# Reshaping a helical minibinder against a Gemmatimonadota coiled-coil protein

The starting design is an 86-residue minibinder that lays its first and third helices against a coiled coil domain-containing protein from Gemmatimonadota.

Starting binder: SEEAFIIIMKEGLEILKELIDTLAEIIIEQAKEKGKLSDSLLKKLDRIKKKASSIDKEAKKTDDPDELVDFLSKMVKLLKKAIDKI

Target: MDWKAKFQDVLTDLERERDELRVRMHLAKAEARDELAKLDEKLDELRFRAGAARTEAKSAMGEIGEAAGRLADEIREGYDRVRKTL

Modelled complex:
């Protein structure tokens, strides 16, 4: 029962850590670029799969699908911020 | 559907583990440039990476939404620890 409420709390915490990462990424340098390129390929594949699952979840369960989609979006945004500071 | 949620949660945990691995590499490179790389820092980062890997492995063994949210909570805490070292 409470996992849905706990999940929302965890997503809030993840958003807070994304914001902190954004602040810290001004200190990151381009030397990490090759390592992030490997993650970029995996993230692109997940974006494709999460998009398909998110569409299916919206048609069937709404709230759970949206929460899962938000998780995928927050991870992508965190990765994109790291990539941009390189 | 609950199945879509479970799939996305497991993929999200895997991506968070990969993000933590990438952040550890960035932290090491930044520490090298600043002349601040130490055995203590390397041990802390290795511990964080090993815990993230263990969570990812354990998450693949369950389809219980409560357990997956607990694993996500733990993974977000590890992400915070890594971000704090940037």

Along binder helix 1, F5 and M9 meet target F7, I15 rests on target L43, L46 and I75, and E11, E18 and E33 form salt bridges with target R49, K42 and K29. Helix 3 follows the target from W3 to R24, using V69, L72, V76 and I83 for nonpolar contact.

Every structure and every change in binding described here is computed, not measured. Each mutant is compared with the parent, meaning the best design so far. Swapped residues always belong to the binder, and their contact partners to the target.

## E18M+L23V

E18 lies against target L39 and forms a salt bridge with K42, while L23 touches L21. Predicted binding is reduced, and the mutant has no reliable placement on the target. Losing the charge pair or shortening the leucine could each be responsible.

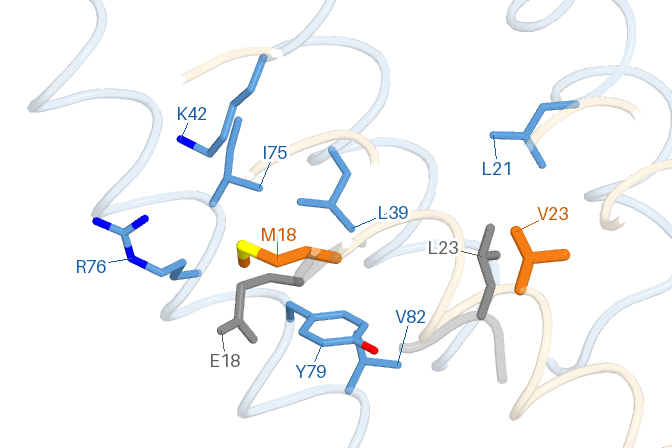
E18M+L23V near target L21, L39 and K42, with old side chains gray, new ones orange and target residues blue. Only one of the repeated predictions is pictured each time, with dashes for its possible hydrogen bonds; the discussion ignores those that don't recur across predictions.

## L23M+I26M

Methionines replace L23, which contacts target L21, and I26, which contacts A32. The pair reduces predicted binding. The docking is too uncertain to interpret, though flexible side chains may cost more to order than they return here.

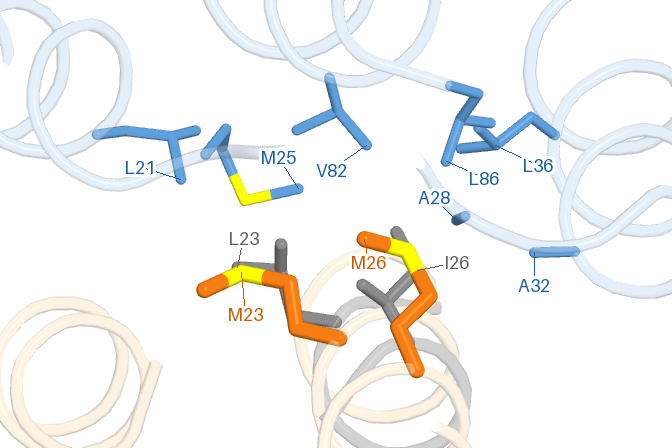
L23M+I26M beside target L21, A28, A32 and L36.

## I15Y+S73I

I15 sits among target L43, L46 and I75, whereas S73 only grazes V10. Predicted binding is reduced, with no well-defined complex. A plausible reading is that tyrosine is too bulky or polar for that aliphatic patch, but S73I may contribute.

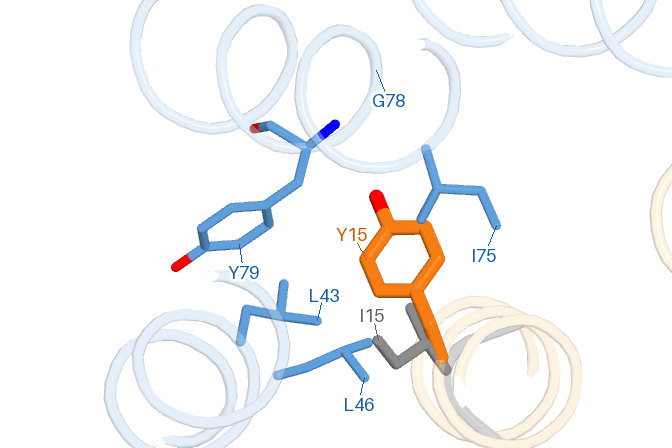
I15Y with target L43, L46 and I75.

## Q30Y+L72F

Q30 rests on target A28, and L72 on F7, V10 and L71. With aromatic rings at both positions, predicted binding is reduced. Crowding is possible, but there is no trustworthy arrangement in which to locate it.

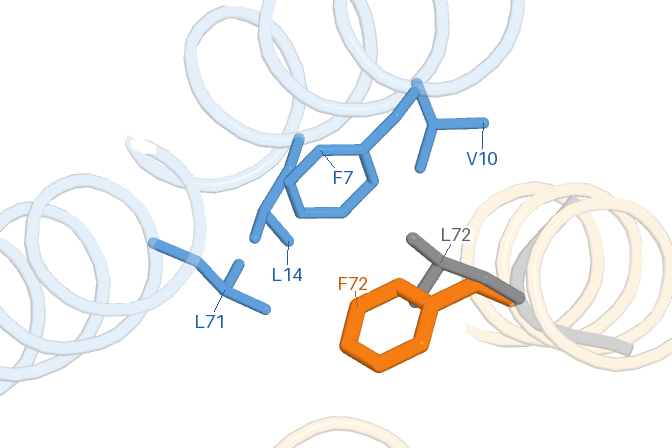
L72F among target F7, V10, L14 and L71.

## L72Y+D84E

L72, against target F7, V10 and L71, is swapped along with D84, which makes a backbone hydrogen bond to R24. Predicted binding is essentially unchanged, so the parent stays. Y72 and E84 reproduce the old contacts, which probably explains the tie, although binder D70 loses its salt bridge to target K6.

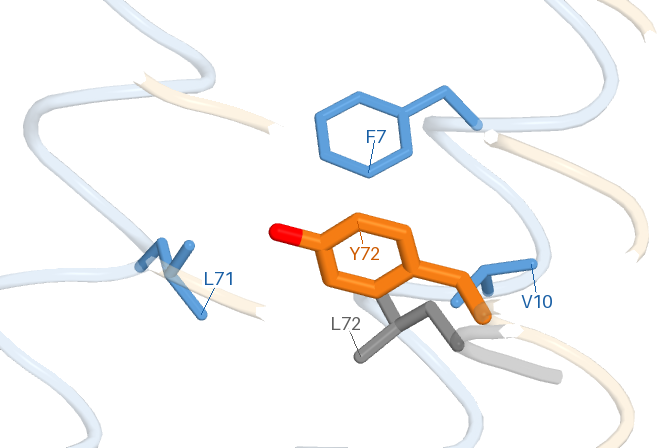
L72Y against target F7, V10 and L71.

## L19N+K80E

In the parent, L19 touches target L39 and K80 lies along E17. This mutant shows reduced predicted binding and cannot be placed with confidence. Both swaps are chemically suspect: asparagine brings a polar amide to a leucine, and glutamate brings negative charge to another glutamate.

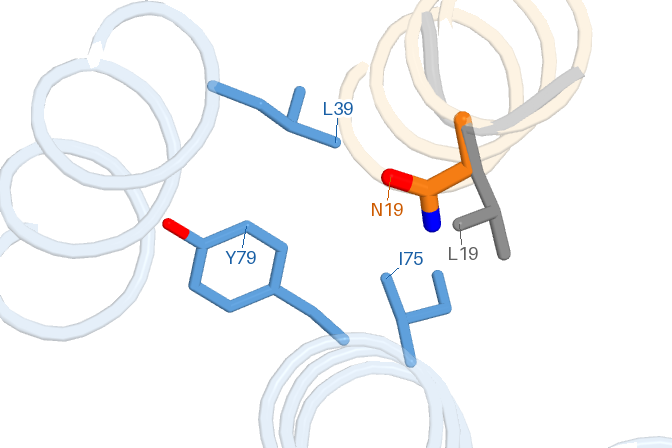
L19N laid onto the parent's pose, near target L39, I75 and Y79.

## M9R+L72E

M9 and L72 both contact target F7, with L72 also reaching V10 and L71. Predicted binding is reduced. No dependable complex emerges, and the likely difficulty is the cost of stripping water from charged groups on a nonpolar surface.

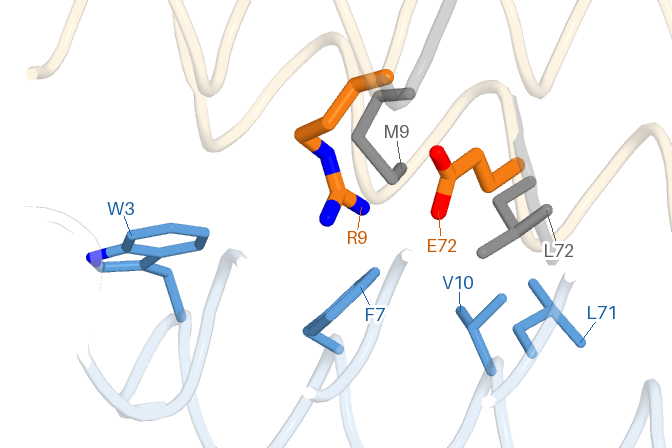
M9R+L72E around target W3, F7, V10 and L71.

## G12Y+L19M

G12, with no side chain, scarcely reaches target I75, and L19 rests on L39. Predicted binding is greatly improved, and this mutant becomes the parent.

Y12 spans target F7, L11, L14, L43 and L46 and hydrogen-bonds to the backbone of R47, while M19 keeps L39 and adds L43. Contacts shift along helix 1: binder F5 gains target A53 and R54, E2 gains W3, and F5, I8 and L16 release I64, A68 and I75, respectively. The tyrosine probably fills a hydrophobic space that glycine left empty while satisfying its hydroxyl, though its share cannot be separated from that of M19.

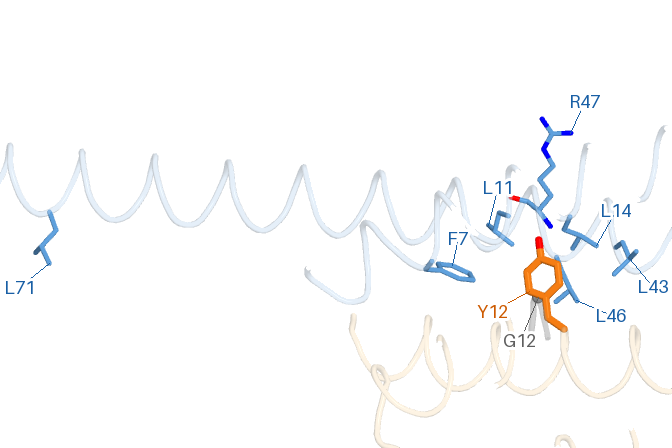
G12Y among target F7, L11, L14, L43, L46 and R47.

## I8F+K80R

I8 now contacts target R49 and A50, and K80 still lies along E17. The swaps sharply reduce predicted binding. Yet F8 adds L46, I64 and A68, and R80 gains a salt bridge with E17, so the local contacts do not explain the result. Binder I15 loses target K42 and L16 loses L43, hinting that the larger ring may disturb the seating of helix 1.

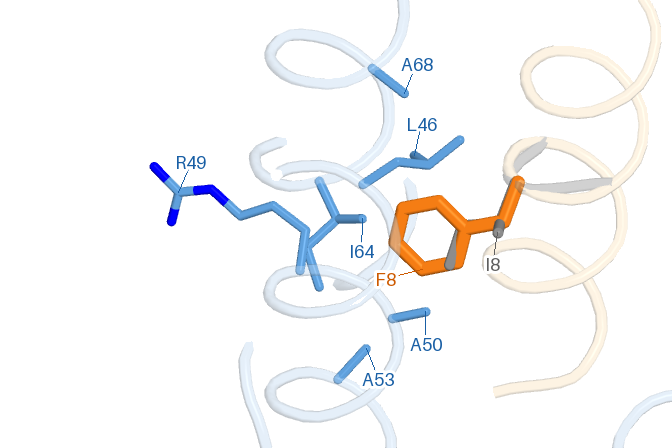
I8F near target L46, R49, A50, I64 and A68, with the parent laid onto the mutant's pose.

## M19I+L23E

M19 covers target L39 and L43, and L23 covers L21 and L36. Predicted binding is strongly reduced, leaving no clear docking. A carboxylate between leucines is likely to be costly, and the shorter, branched isoleucine may lack methionine's reach.

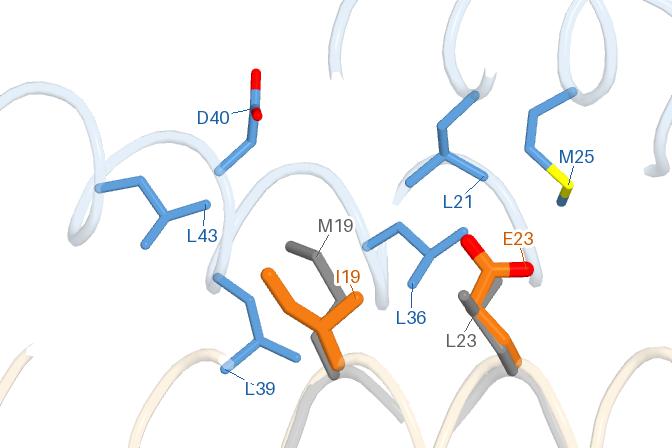
M19I+L23E laid onto the parent's pose, with target L21, L36, L39 and L43.

## L16Y+D66E

L16 touches target L14 and L43, while D66 sits against W3. The result is a large reduction in predicted binding, without a reliable structure. Since D66E keeps its charge, the more natural suspect is a tyrosine crowding the leucine patch that binder Y12 already occupies.

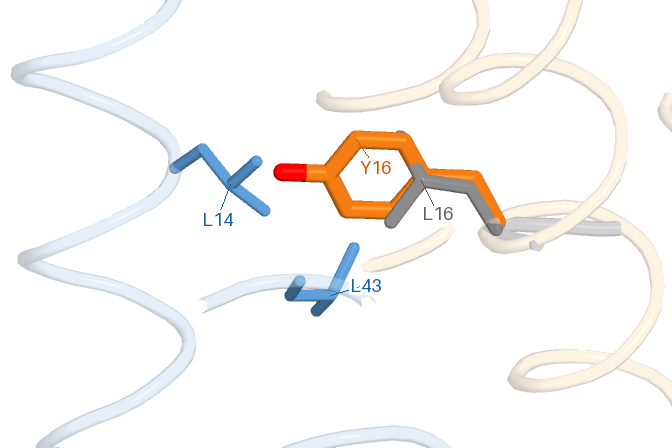
L16Y laid onto the parent's pose, beside target L14 and L43.

## P65V+L72Y

P65 leans on target W3, and L72 on F7 and V10. Predicted binding is greatly reduced and the placement becomes uncertain. L72Y was tolerated alongside D84E in the starting design, so either the proline matters, perhaps in shaping the start of helix 3, or Y72 suits this parent less well.

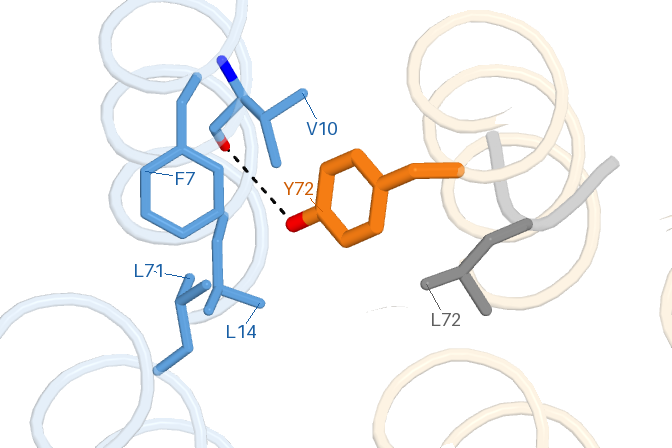
L72Y with target F7, V10, L14 and L71.

## F5Y+Y12I

F5 contacts target W3, K4, F7, A53 and R54. Y12 lies among F7, L11, L14, L43 and L46, hydrogen-bonded to the R47 backbone. Replacing both leaves predicted binding much reduced.

I12 retains only F7 and L46, and Y5 loses K4 and A53. Binder E11 also gives up its salt bridge to target R49, while E18 finds one with R76. Isoleucine seems unable to replace tyrosine's reach and hydrogen bond, although F5Y may add to the loss.

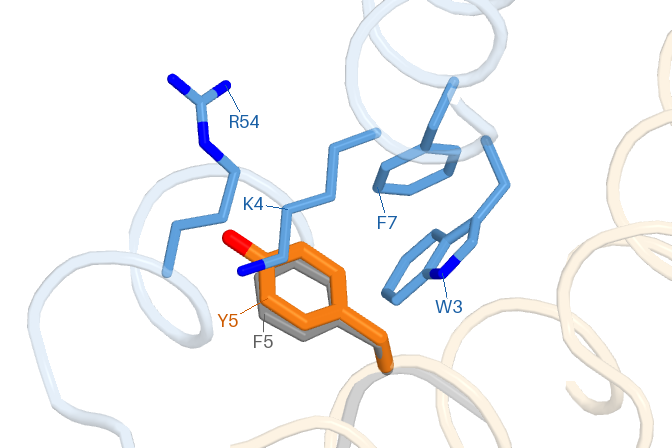
F5Y near target W3, K4, F7 and R54, with the parent laid onto the mutant's pose.

## T22I+L79F

T22 touches target L36, and L79 makes only glancing contact with L14 and E17. Predicted binding is improved, and both swaps are carried forward.

I22 contacts E35 as well as L36, and F79 lies across L14, E17 and L21. Binder M19 also reaches target L36. The added nonpolar coverage presumably outweighs the costs: binder L16 loses target L43, L23 loses L21, and D84 comes near the like charge of E17.

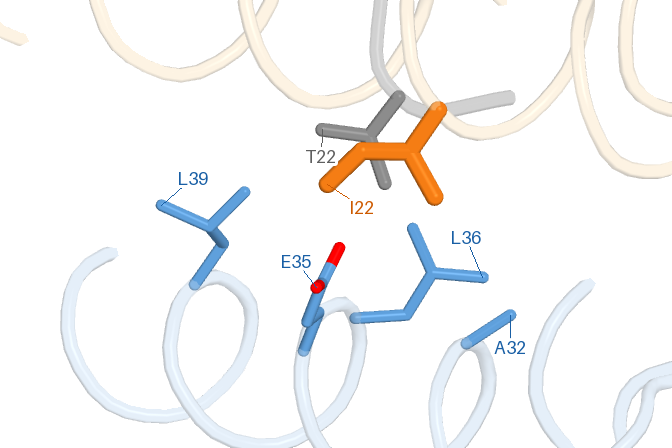
T22I beside target A32, E35, L36 and L39.

## E2M+Y12W

E2 rests on target W3, and Y12 occupies the site between F7, L14 and L46, bonded to the R47 backbone. Here predicted binding is severely reduced, with no credible docking. Tryptophan is wider and lacks the hydroxyl, suggesting that bulk alone does not satisfy this site, but E2M is not ruled out.

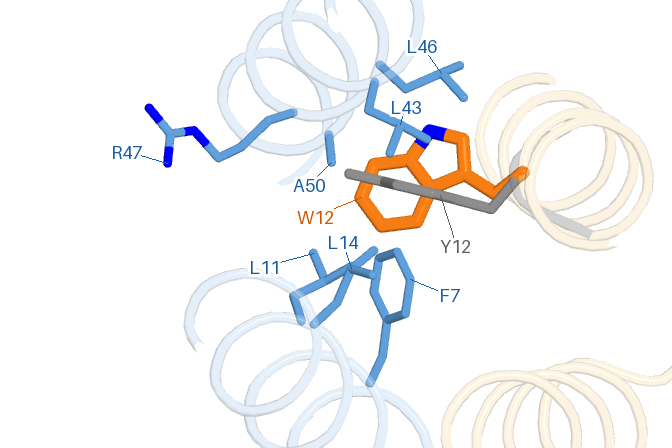
Y12W laid onto the parent's pose, among target F7, L11, L14, L43, L46 and R47.

## M19Y+D70A

M19 contacts target L36, L39, D40 and L43, and D70 pairs with K6. Predicted binding stays about the same, and the parent is retained. Y19 keeps those neighbours, adds L21 and hydrogen-bonds to D40, whereas A70 makes no lasting contact and binder E33 loses its salt bridge to target K29. Gains and losses may cancel, and position 19 appears to have room for a ring.

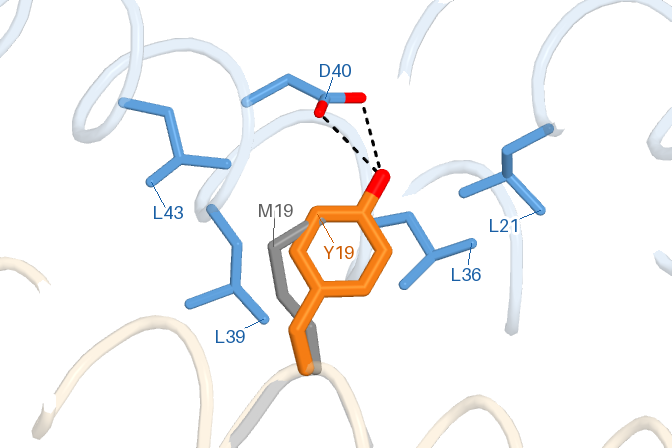
M19Y with target L21, L36, L39, D40 and L43.

## E18Q+I26S

By now E18 only brushes target L39, while I26 contacts A28, A32 and L36. This pair improves predicted binding and gives the new parent.

Q18 settles against L39, and S26 just skims A28, K29 and A32. Binder I22 gains target A32, Q30 gains K29, and D84 is no longer close to E17. A smaller residue at 26 may let its neighbours seat more closely, though removing the charge at 18 could matter as much.

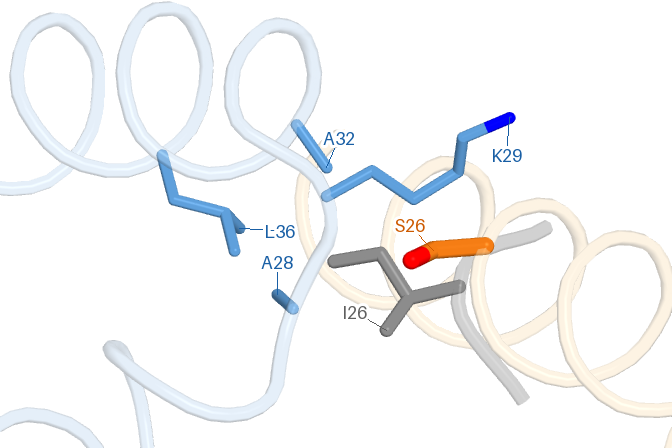
I26S near target A28, K29, A32 and L36.

## E11S+M19N

E11 touches target L46 and forms a salt bridge with R49, and M19 covers L36, L39, D40 and L43. Predicted binding is reduced by a wide margin. Neither S11 nor N19 holds a persistent contact, and binder I15, I22 and E29 lose their links to target L46, E35 and K29, respectively. The short polar side chains probably leave helix 1 poorly anchored.

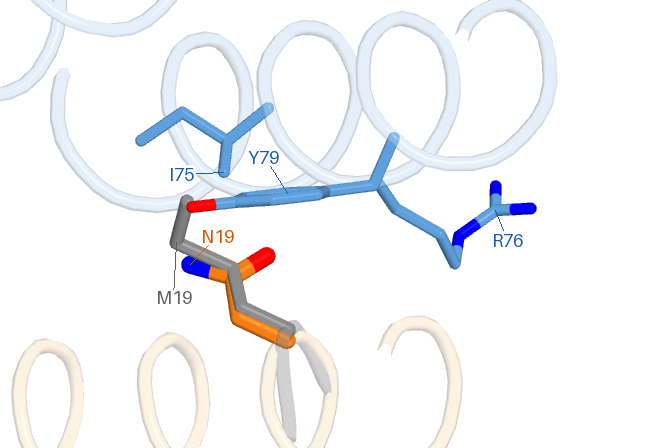
M19N with target I75, R76 and Y79, the parent laid onto the mutant's pose.

## G12Y+E18Q+L19M+T22I+I26S+L79F together

The best design combines G12Y+L19M, T22I+L79F and E18Q+I26S. Its predicted binding is greatly improved over the start, and its interface is modelled with confidence.

Final binder: SEEAFIIIMKEYLEILKQMIDILAESIIEQAKEKGKLSDSLLKKLDRIKKKASSIDKEAKKTDDPDELVDFLSKMVKLFKKAIDKI

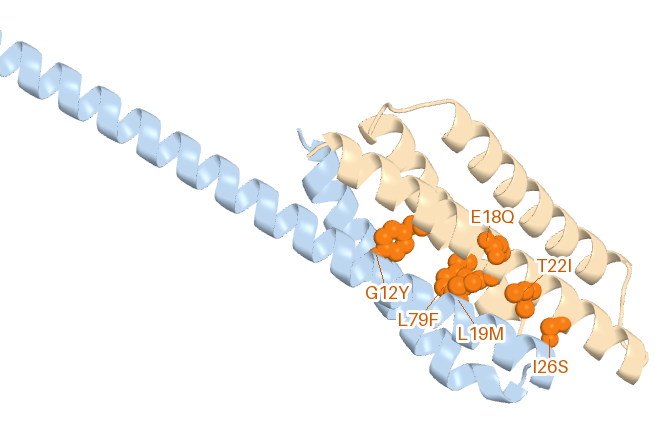
The whole final complex, with the target pale blue, the binder pale orange and side chains that differ from the start as orange spheres.

Because the swaps came in pairs, preferences at single positions remain inferences. On binder helix 1, the predictions favor tyrosine at 12, bridging target F7, L11 and L14 to L43 and L46 and hydrogen-bonding to the R47 backbone. They favor a long, largely nonpolar residue at 19, methionine or possibly tyrosine, over target L36, L39 and L43, with isoleucine at 22, neutral glutamine at 18 and a small residue at 26. Binder F5, I8, M9, I15 and L16 complete this hydrophobic face.

On helix 3, they favor phenylalanine at 79 across target L14, E17 and L21, supported by binder P65, V69, L72, V76 and I83. Charge fits at the margins, where binder E11 pairs with target R49, and binder E29 and E33 with target K29.

The predictions disfavor charges at the nonpolar binder positions 9, 23 and 72, asparagine at 19, aromatic rings at 8, 15 and 16, and isoleucine or tryptophan at 12. Added bulk seems most useful where the old side chain falls short of a hydrophobic patch on the target.